# Interface variants of a minibinder against a CYTH domain protein

The starting design is a helical minibinder of 94 residues that lies against a CYTH domain protein from Pirellulaceae, mainly through its second and third helices. All structures and binding effects are computed rather than measured, and may be mistaken.

Target sequence: MSQYEVELKFPVADLAALRTQLIDRGARPLGIQQHRDTYYNHPCRDFAQTHEALRIRRVDDQPMITYKGAKLDSPVKTRIELEWALGAGDADGSNTEALLVHLGFRRVAEVAKQRESFAVQPEAPSSELTVTLDDVQRVGTYAEIECIAEADGIERAQEYVQAFAESLGLQNPEKRSYLRMLLQADA

Starting design: SEYTMKQLNKMRDELFAQAEKLAKRVQKRLDKGLDPAQTEFGMNPLKVVKLALQLAKDNKDVEGKETVVKGFKEFLAQFKKDLKAAEAADAAAS

The two are predicted to dock like this:
């Protein structure tokens, strides 16, 4: 079954104020994590041009691999997401990185952030929303609102994410990924 | 390039099928509970190889596709040897 990530991202000057707003609305805290995301480009495709992403994410030093497919043509970022933990046999992700490099993938950059996540129970019969408050090294502070949907629920998920963001007073969504923003800051 | 695009596409398809067969063998070991840490790691590189081969399917870059096909052929050959050795060790221990 294909699962689609549906998300909006917003710059947020005061993460603490937004956190208070979420708690006041009954959002359930999921905890704080340290992420180190190393991104790779495919030897046969230029992910910068196809708008795909491949990363090894280390969450509090526990590694996983994520692939995000090309963005669908939509005002709310919508793309296939495949993700799995690398497991005890690759405890720090170095074996999987070595595999990628051996197979011709090329390392692009690393994005590091602190992320606090919240679960929000939907009012409609759609998937639960996740709101993340991100302090991204060398990029800034942002919030993301995300819903995971199957193909037949994408439009509904897009509408819900957008409406929830508006209810929080979030405006001027950021369309760039953290990786894109980091690379532009380093240029 | 050593190969034509037609040859590379055929090789890619064959490697994808080989990776699927190896993944089924690894899944059988997981289902039996055999050495779960090592067996779970074995499935991870097969998932990576399958993803990379799928992404290469419609690519028109001959040199890039040749690099992928050659690397995966070598990797899967070694993986198969390692899996065969692990299966033999299981038989000896039973």
């Amino acid at each position: 079954m294909s699962q689609y990530e549906v998300e909006l991202k917003f710059p947020v000057a005061d993460l603490a104020a937004l956190r208070t707003q979420l708690i006041d609305r009954g959002a359930r805290p999921l905890g704080i994590q340290q992420h180190r995301d190393t991104y790779y480009n495919h030897p046969c495709r230029d992910f910068a041009q196809t708008h795909e992403a491949l990363r090894i994410r280390r969450v509090d030093d526990q590694p996983m691999i994520t692939y995000k497919g090309a963005k669908l043509d939509s005002p709310v970022k919508t793309r296939i997401e495949l993700e799995w933990a690398l497991g005890a046999g690759d405890a720090d992700g170095s074996n999987t990185e070595a595999l990628l490099v051996h197979l011709g993938f090329r390392r692009v950059a690393e994005v590091a952030k602190q992320r606090e996540s919240f679960a929000v129970q939907p009012e409609a019969p759609s998937s639960e929303l996740t709101v993340t408050l991100d302090d991204v090294q060398r990029v800034g502070t942002y919030a993301e609102i995300e819903c995971i949907a199957e193909a037949d629920g994408i439009e509904r998920a897009q509408e819900y994410v957008q409406a929830f963001a508006e209810s929080l007073g979030l405006q001027n969504p950021e369309k760039r990924s953290y990786l894109r923003m980091l690379l532009q800051a380093d240029a | 390039s050593e190969y034509t695009m037609k040859q590379l596409n055929k090789m890619r398809d064959e490697l994808f099928a080989q990776a699927e067969k190896l993944a089924k063998r690894v899944q059988k070991r997981l289902d039996k509970g055999l050495d779960p840490a090592q067996t779970e790691f074995g499935m991870n590189p097969l998932k990576v190889v399958k993803l990379a081969l799928q992404l290469a399917k419609d690519n028109k870059d001959v040199e890039g596709k040749e690099t992928v096909v050659k690397g995966f052929k070598e990797f899967l050959a070694q993986f198969k040897k390692d899996l065969k050795a692990a299966e033999a060790a299981d038989a000896a221990a039973s």

Along binder helix 2, F41 rests against target G89, D90 and N95, and N44 hydrogen-bonds to target W84 and T96. Binder K47, V48, L51 and A52 meet target W84, L99, Y67 and F105, respectively, while L55 contacts target H42, R45 and Y67. In the following binder loop, N59 engages target C44. From helix 3, V68 reaches target P43 and C44, F72 lies against target L103, and F75 against target L99.

## Helix 2 and its neighboring contacts

In step 1, F41->E on helix 2 underperforms the starting design in silico. The ring that covers target G89, D90 and N95 gives way to a carboxylate, and the variant cannot be placed reliably on the target, so the cause remains open.

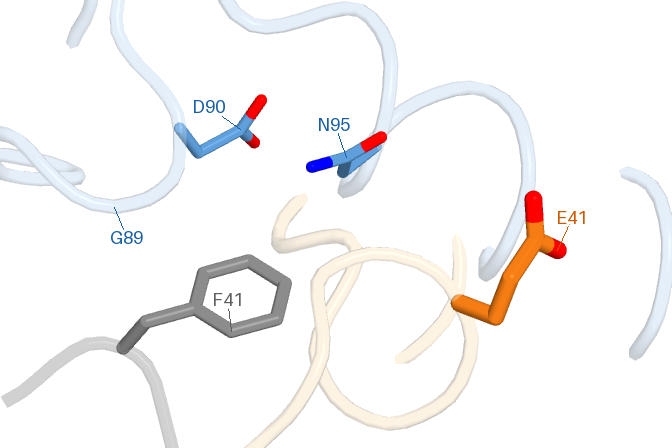
F41->E laid onto the earlier pose near target G89, D90 and N95, with the old side chain gray, the new one orange and target residues blue. In every panel, a dashed line is a polar contact in that particular model; the text counts only contacts that most of the models share.

Step 2, the loop mutation N59->F, is predicted to be damaging. Asparagine touches target C44 and hydrogen-bonds to its backbone, which a phenyl ring cannot do. Losing that bond may matter, although the variant yields no dependable pose to inspect.

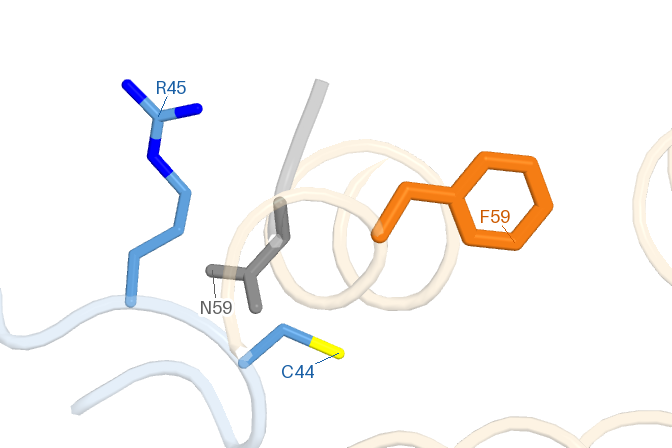
N59->F overlaid on the earlier pose, beside target C44 and R45.

With K47->Q on helix 2, step 3 falls below the running best in silico. Lysine lies along target W84, whereas the placement of the glutamine variant is uncertain. A long, positively charged side chain plausibly suits the indole ring better than a shorter, neutral one.

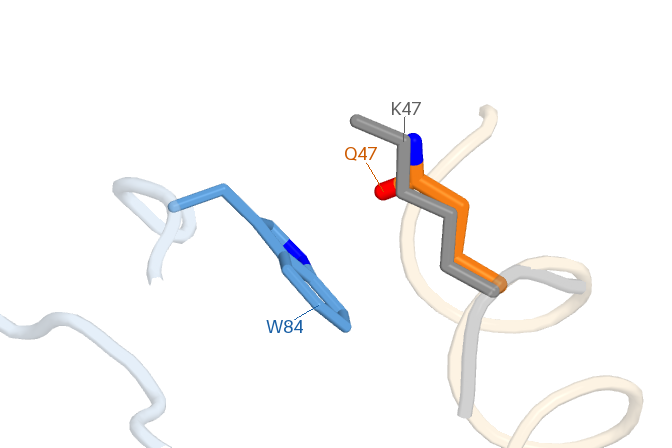
K47->Q next to target W84.

Step 4 introduces A52->F on helix 2 and underperforms in silico. The alanine methyl group already reaches target F105, suggesting little room for a ring. No well-defined complex emerges for the variant.

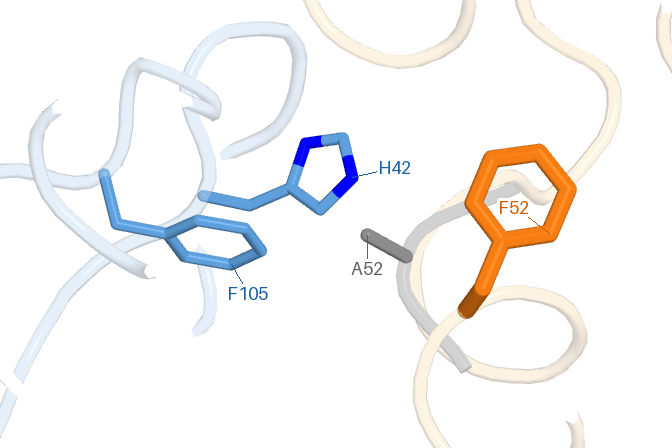
A52->F with target H42 and F105.

The helix 3 mutation F75->Y, in step 5, is predicted to be damaging. Phenylalanine makes a nonpolar contact with target L99, and an added hydroxyl may be costly to bury there. The variant's pose is too uncertain to confirm this.

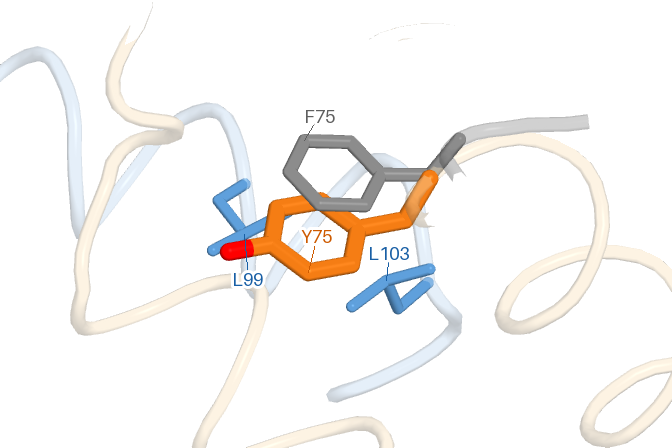
F75->Y superposed on the earlier pose, near target L99 and L103.

## The loop between helices 2 and 3

Step 6, N59->V, underperforms the running best in silico and leaves the binding mode unresolved. Valine is much smaller than phenylalanine, but neither side chain can hydrogen-bond to the backbone of target C44. Lost polarity could therefore account for both results.

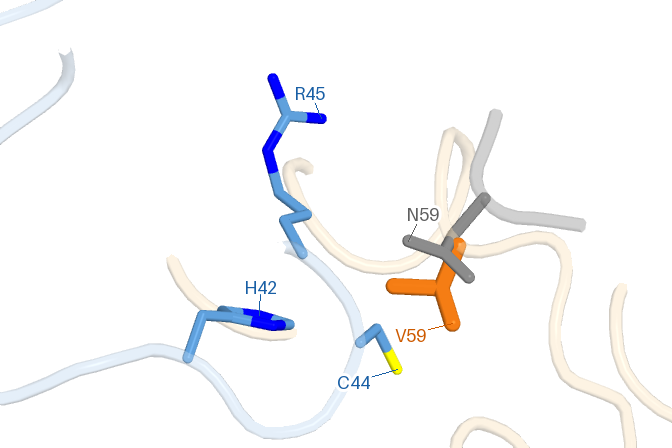
N59->V laid onto the earlier pose, with target H42, C44 and R45.

In step 7, D61->G is predicted to be damaging. This loop aspartate only grazes target C44 and the variant has no trustworthy pose, so the contacts do not explain the result. Glycine might make the loop too flexible. The starting design remains the running best.

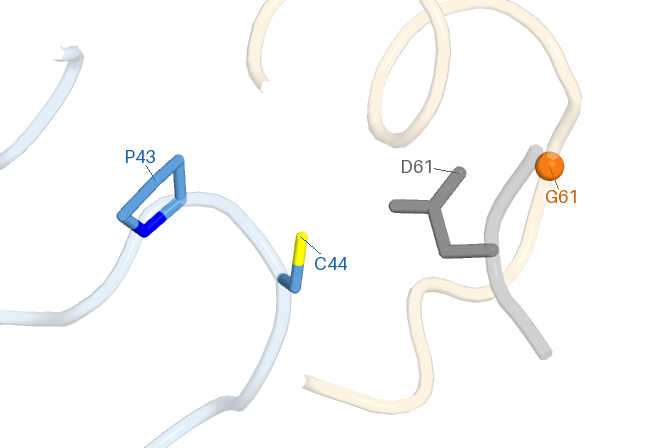
D61->G overlaid on the earlier pose, near target P43 and C44.

## The target-facing side of helix 2

Step 8, P45->Q, is predicted to be advantageous. Proline scarcely reaches target L99, whereas glutamine settles against it. Glutamine also restores the backbone NH that proline lacks, so a more regular helix may contribute alongside the contact. The mutation is carried forward.

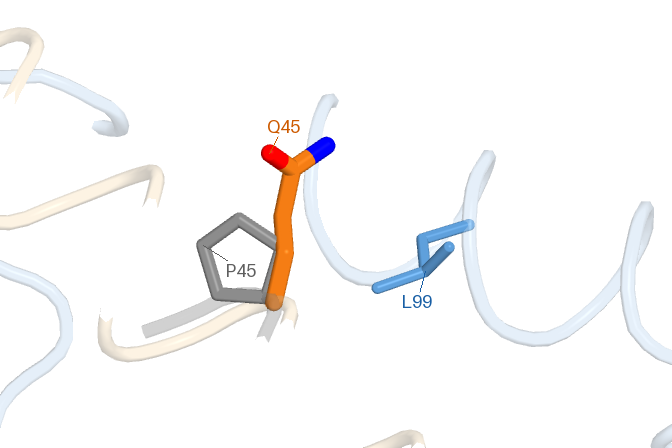
P45->Q beside target L99.

Step 9 applies F41->E to the design carrying Q45 and outperforms it in silico. Glutamate keeps the contacts with target G89, D90 and N95 and adds a hydrogen bond to N95. That bond may help offset two apparent costs: E41 sits near the like charge of target D90, and a salt bridge between binder D58 and target R45 disappears. The same mutation underperforms in step 1, so its effect depends on position 45, perhaps because a helix without the proline presents the glutamate better. E41 joins Q45 in the running best.

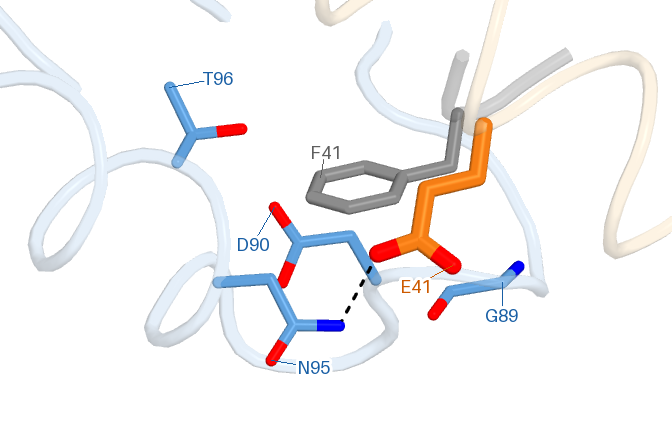
F41->E among target G89, D90, N95 and T96.

In step 10, A52->I is predicted to be severely damaging. Alanine fits against target F105, but the isoleucine variant cannot be positioned with confidence. Together with the phenylalanine result, this suggests a site too tight for a bulky side chain.

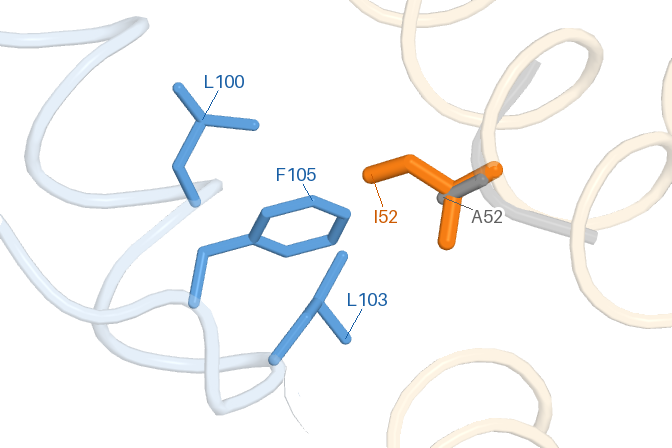
A52->I with target L100, L103 and F105.

Step 11, N44->M, underperforms by a wide margin in silico. In the running best, N44 leans on target W84 and hydrogen-bonds to the backbone of target A85 and L86. Methionine has no side-chain amide to reproduce those bonds, and no reliable complex is obtained.

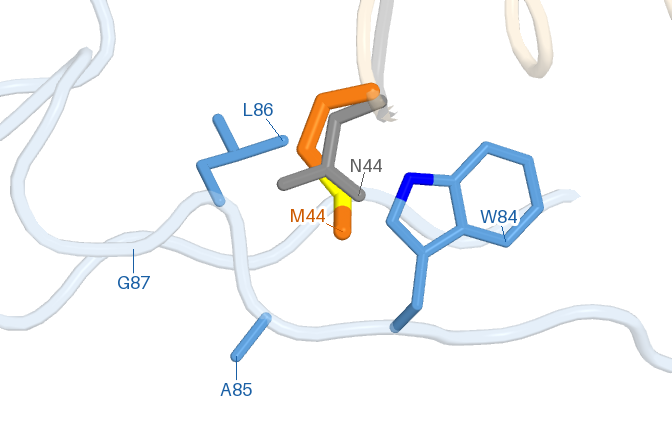
N44->M near target W84, A85, L86 and G87.

At the same position, N44->I in step 12 is predicted to be damaging. Isoleucine contacts target W84 and L86 but forms neither backbone hydrogen bond, and binder E41 loses its contact with target D90, along with the close approach of their charges. Both replacements suggest that nonpolar contact is a poor substitute for the bonds made by asparagine, which is retained.

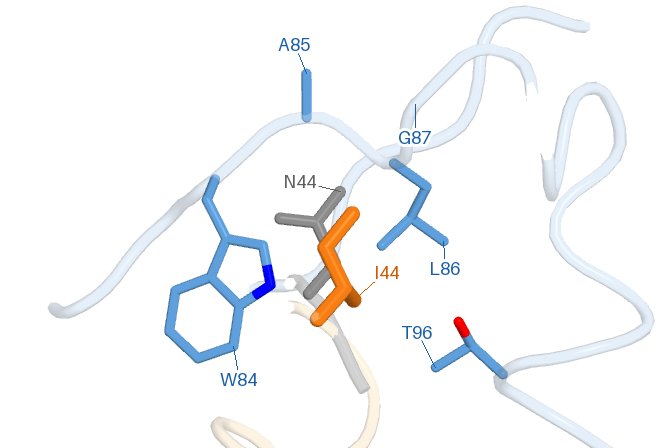
N44->I with target W84, A85, L86, G87 and T96.

## The helix 3 contacts

With F72->A, step 13 far outperforms the running best in silico. Phenylalanine presses against target L103, while alanine only brushes it, and binder E74 gains a hydrogen bond to target H102. Removing the ring may let helix 3 seat more comfortably against the target helix, which would mean that the original contact costs more than it provides. A72 is carried forward with E41 and Q45.

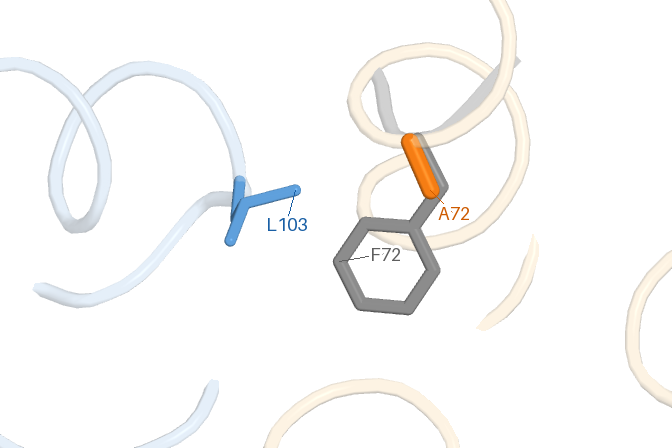
F72->A beside target L103.

Step 14, G64->I, is predicted to be tolerated, with no clear change. Glycine lightly touches target P43 and C44, and isoleucine only skims C44. Nearby, binder A56 gains a contact with target C44 and binder V62 with target C44 and R45, while binder N59 stops resting against C44. These shifts appear to balance, and the mutation is not kept.

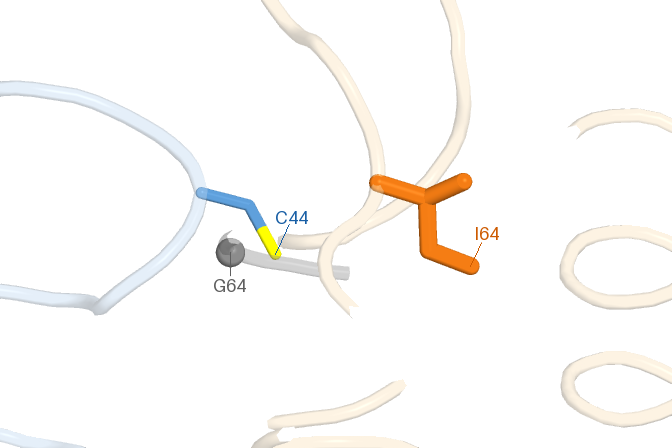
G64->I near target C44, with the old binder laid onto the new pose.

In step 15, G71->R performs about as well as the running best in silico. Arginine preserves the hydrogen bond from the binder backbone to target H102, adds one to the backbone of H102, and lies against target H102 and L103. Binder E74, however, loses both its hydrogen bond and its packing with H102. One way of engaging the histidine seems to replace another, and G71 stays.

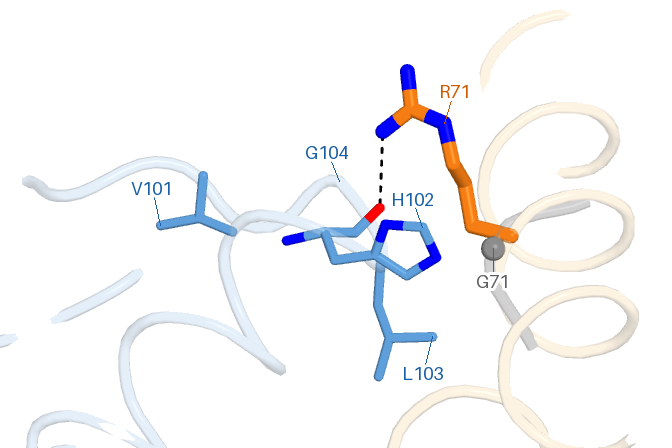
G71->R with target V101, H102, L103 and G104.

## The interface as a whole

The best design in the series combines P45->Q, F41->E and F72->A. It far outperforms the starting design in silico, and its interface is modelled with confidence.

Best design: SEYTMKQLNKMRDELFAQAEKLAKRVQKRLDKGLDPAQTEEGMNQLKVVKLALQLAKDNKDVEGKETVVKGAKEFLAQFKKDLKAAEAADAAAS

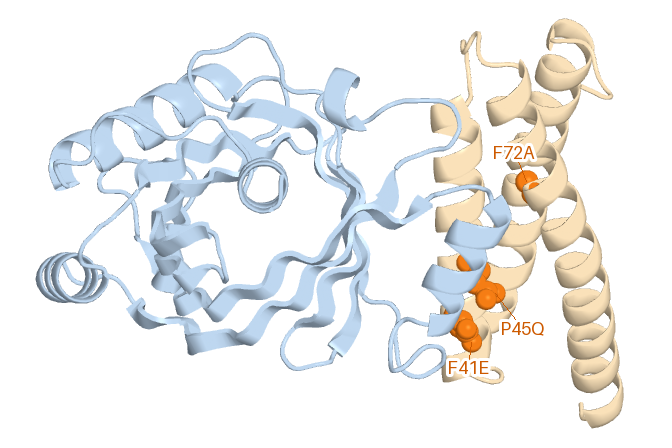
The final complex, with the target pale blue, the binder pale orange and the side chains that differ from the start as orange spheres.

The predictions favor a binder whose helix 2 covers the target's aromatic and aliphatic surface. Binder Q45, V48 and V49, joined by F75 from helix 3, gather around target L99. Binder L51 and L55 meet target Y67, with L55 also reaching target H42, R45 and F47. Positions 48, 49, 51 and 55 are never varied, so their roles rest on modelled contacts alone.

Around this core, the predictions favor asparagine at binder position 44 for the backbone of target A85 and L86, lysine at 47 against target W84, and asparagine at 59 beside target C44. Glutamate at 41, bonded to target N95, is favored once glutamine replaces proline at 45. Small side chains are preferred at 52, facing target F105, and at 72, facing target L103, while positions 64 and 71 accept the larger residues tried without clear gain. The features to avoid, by these predictions, are proline at 45, bulk at 52 or 72, nonpolar replacements at 44 or 59, glycine at 61 and an added hydroxyl at 75.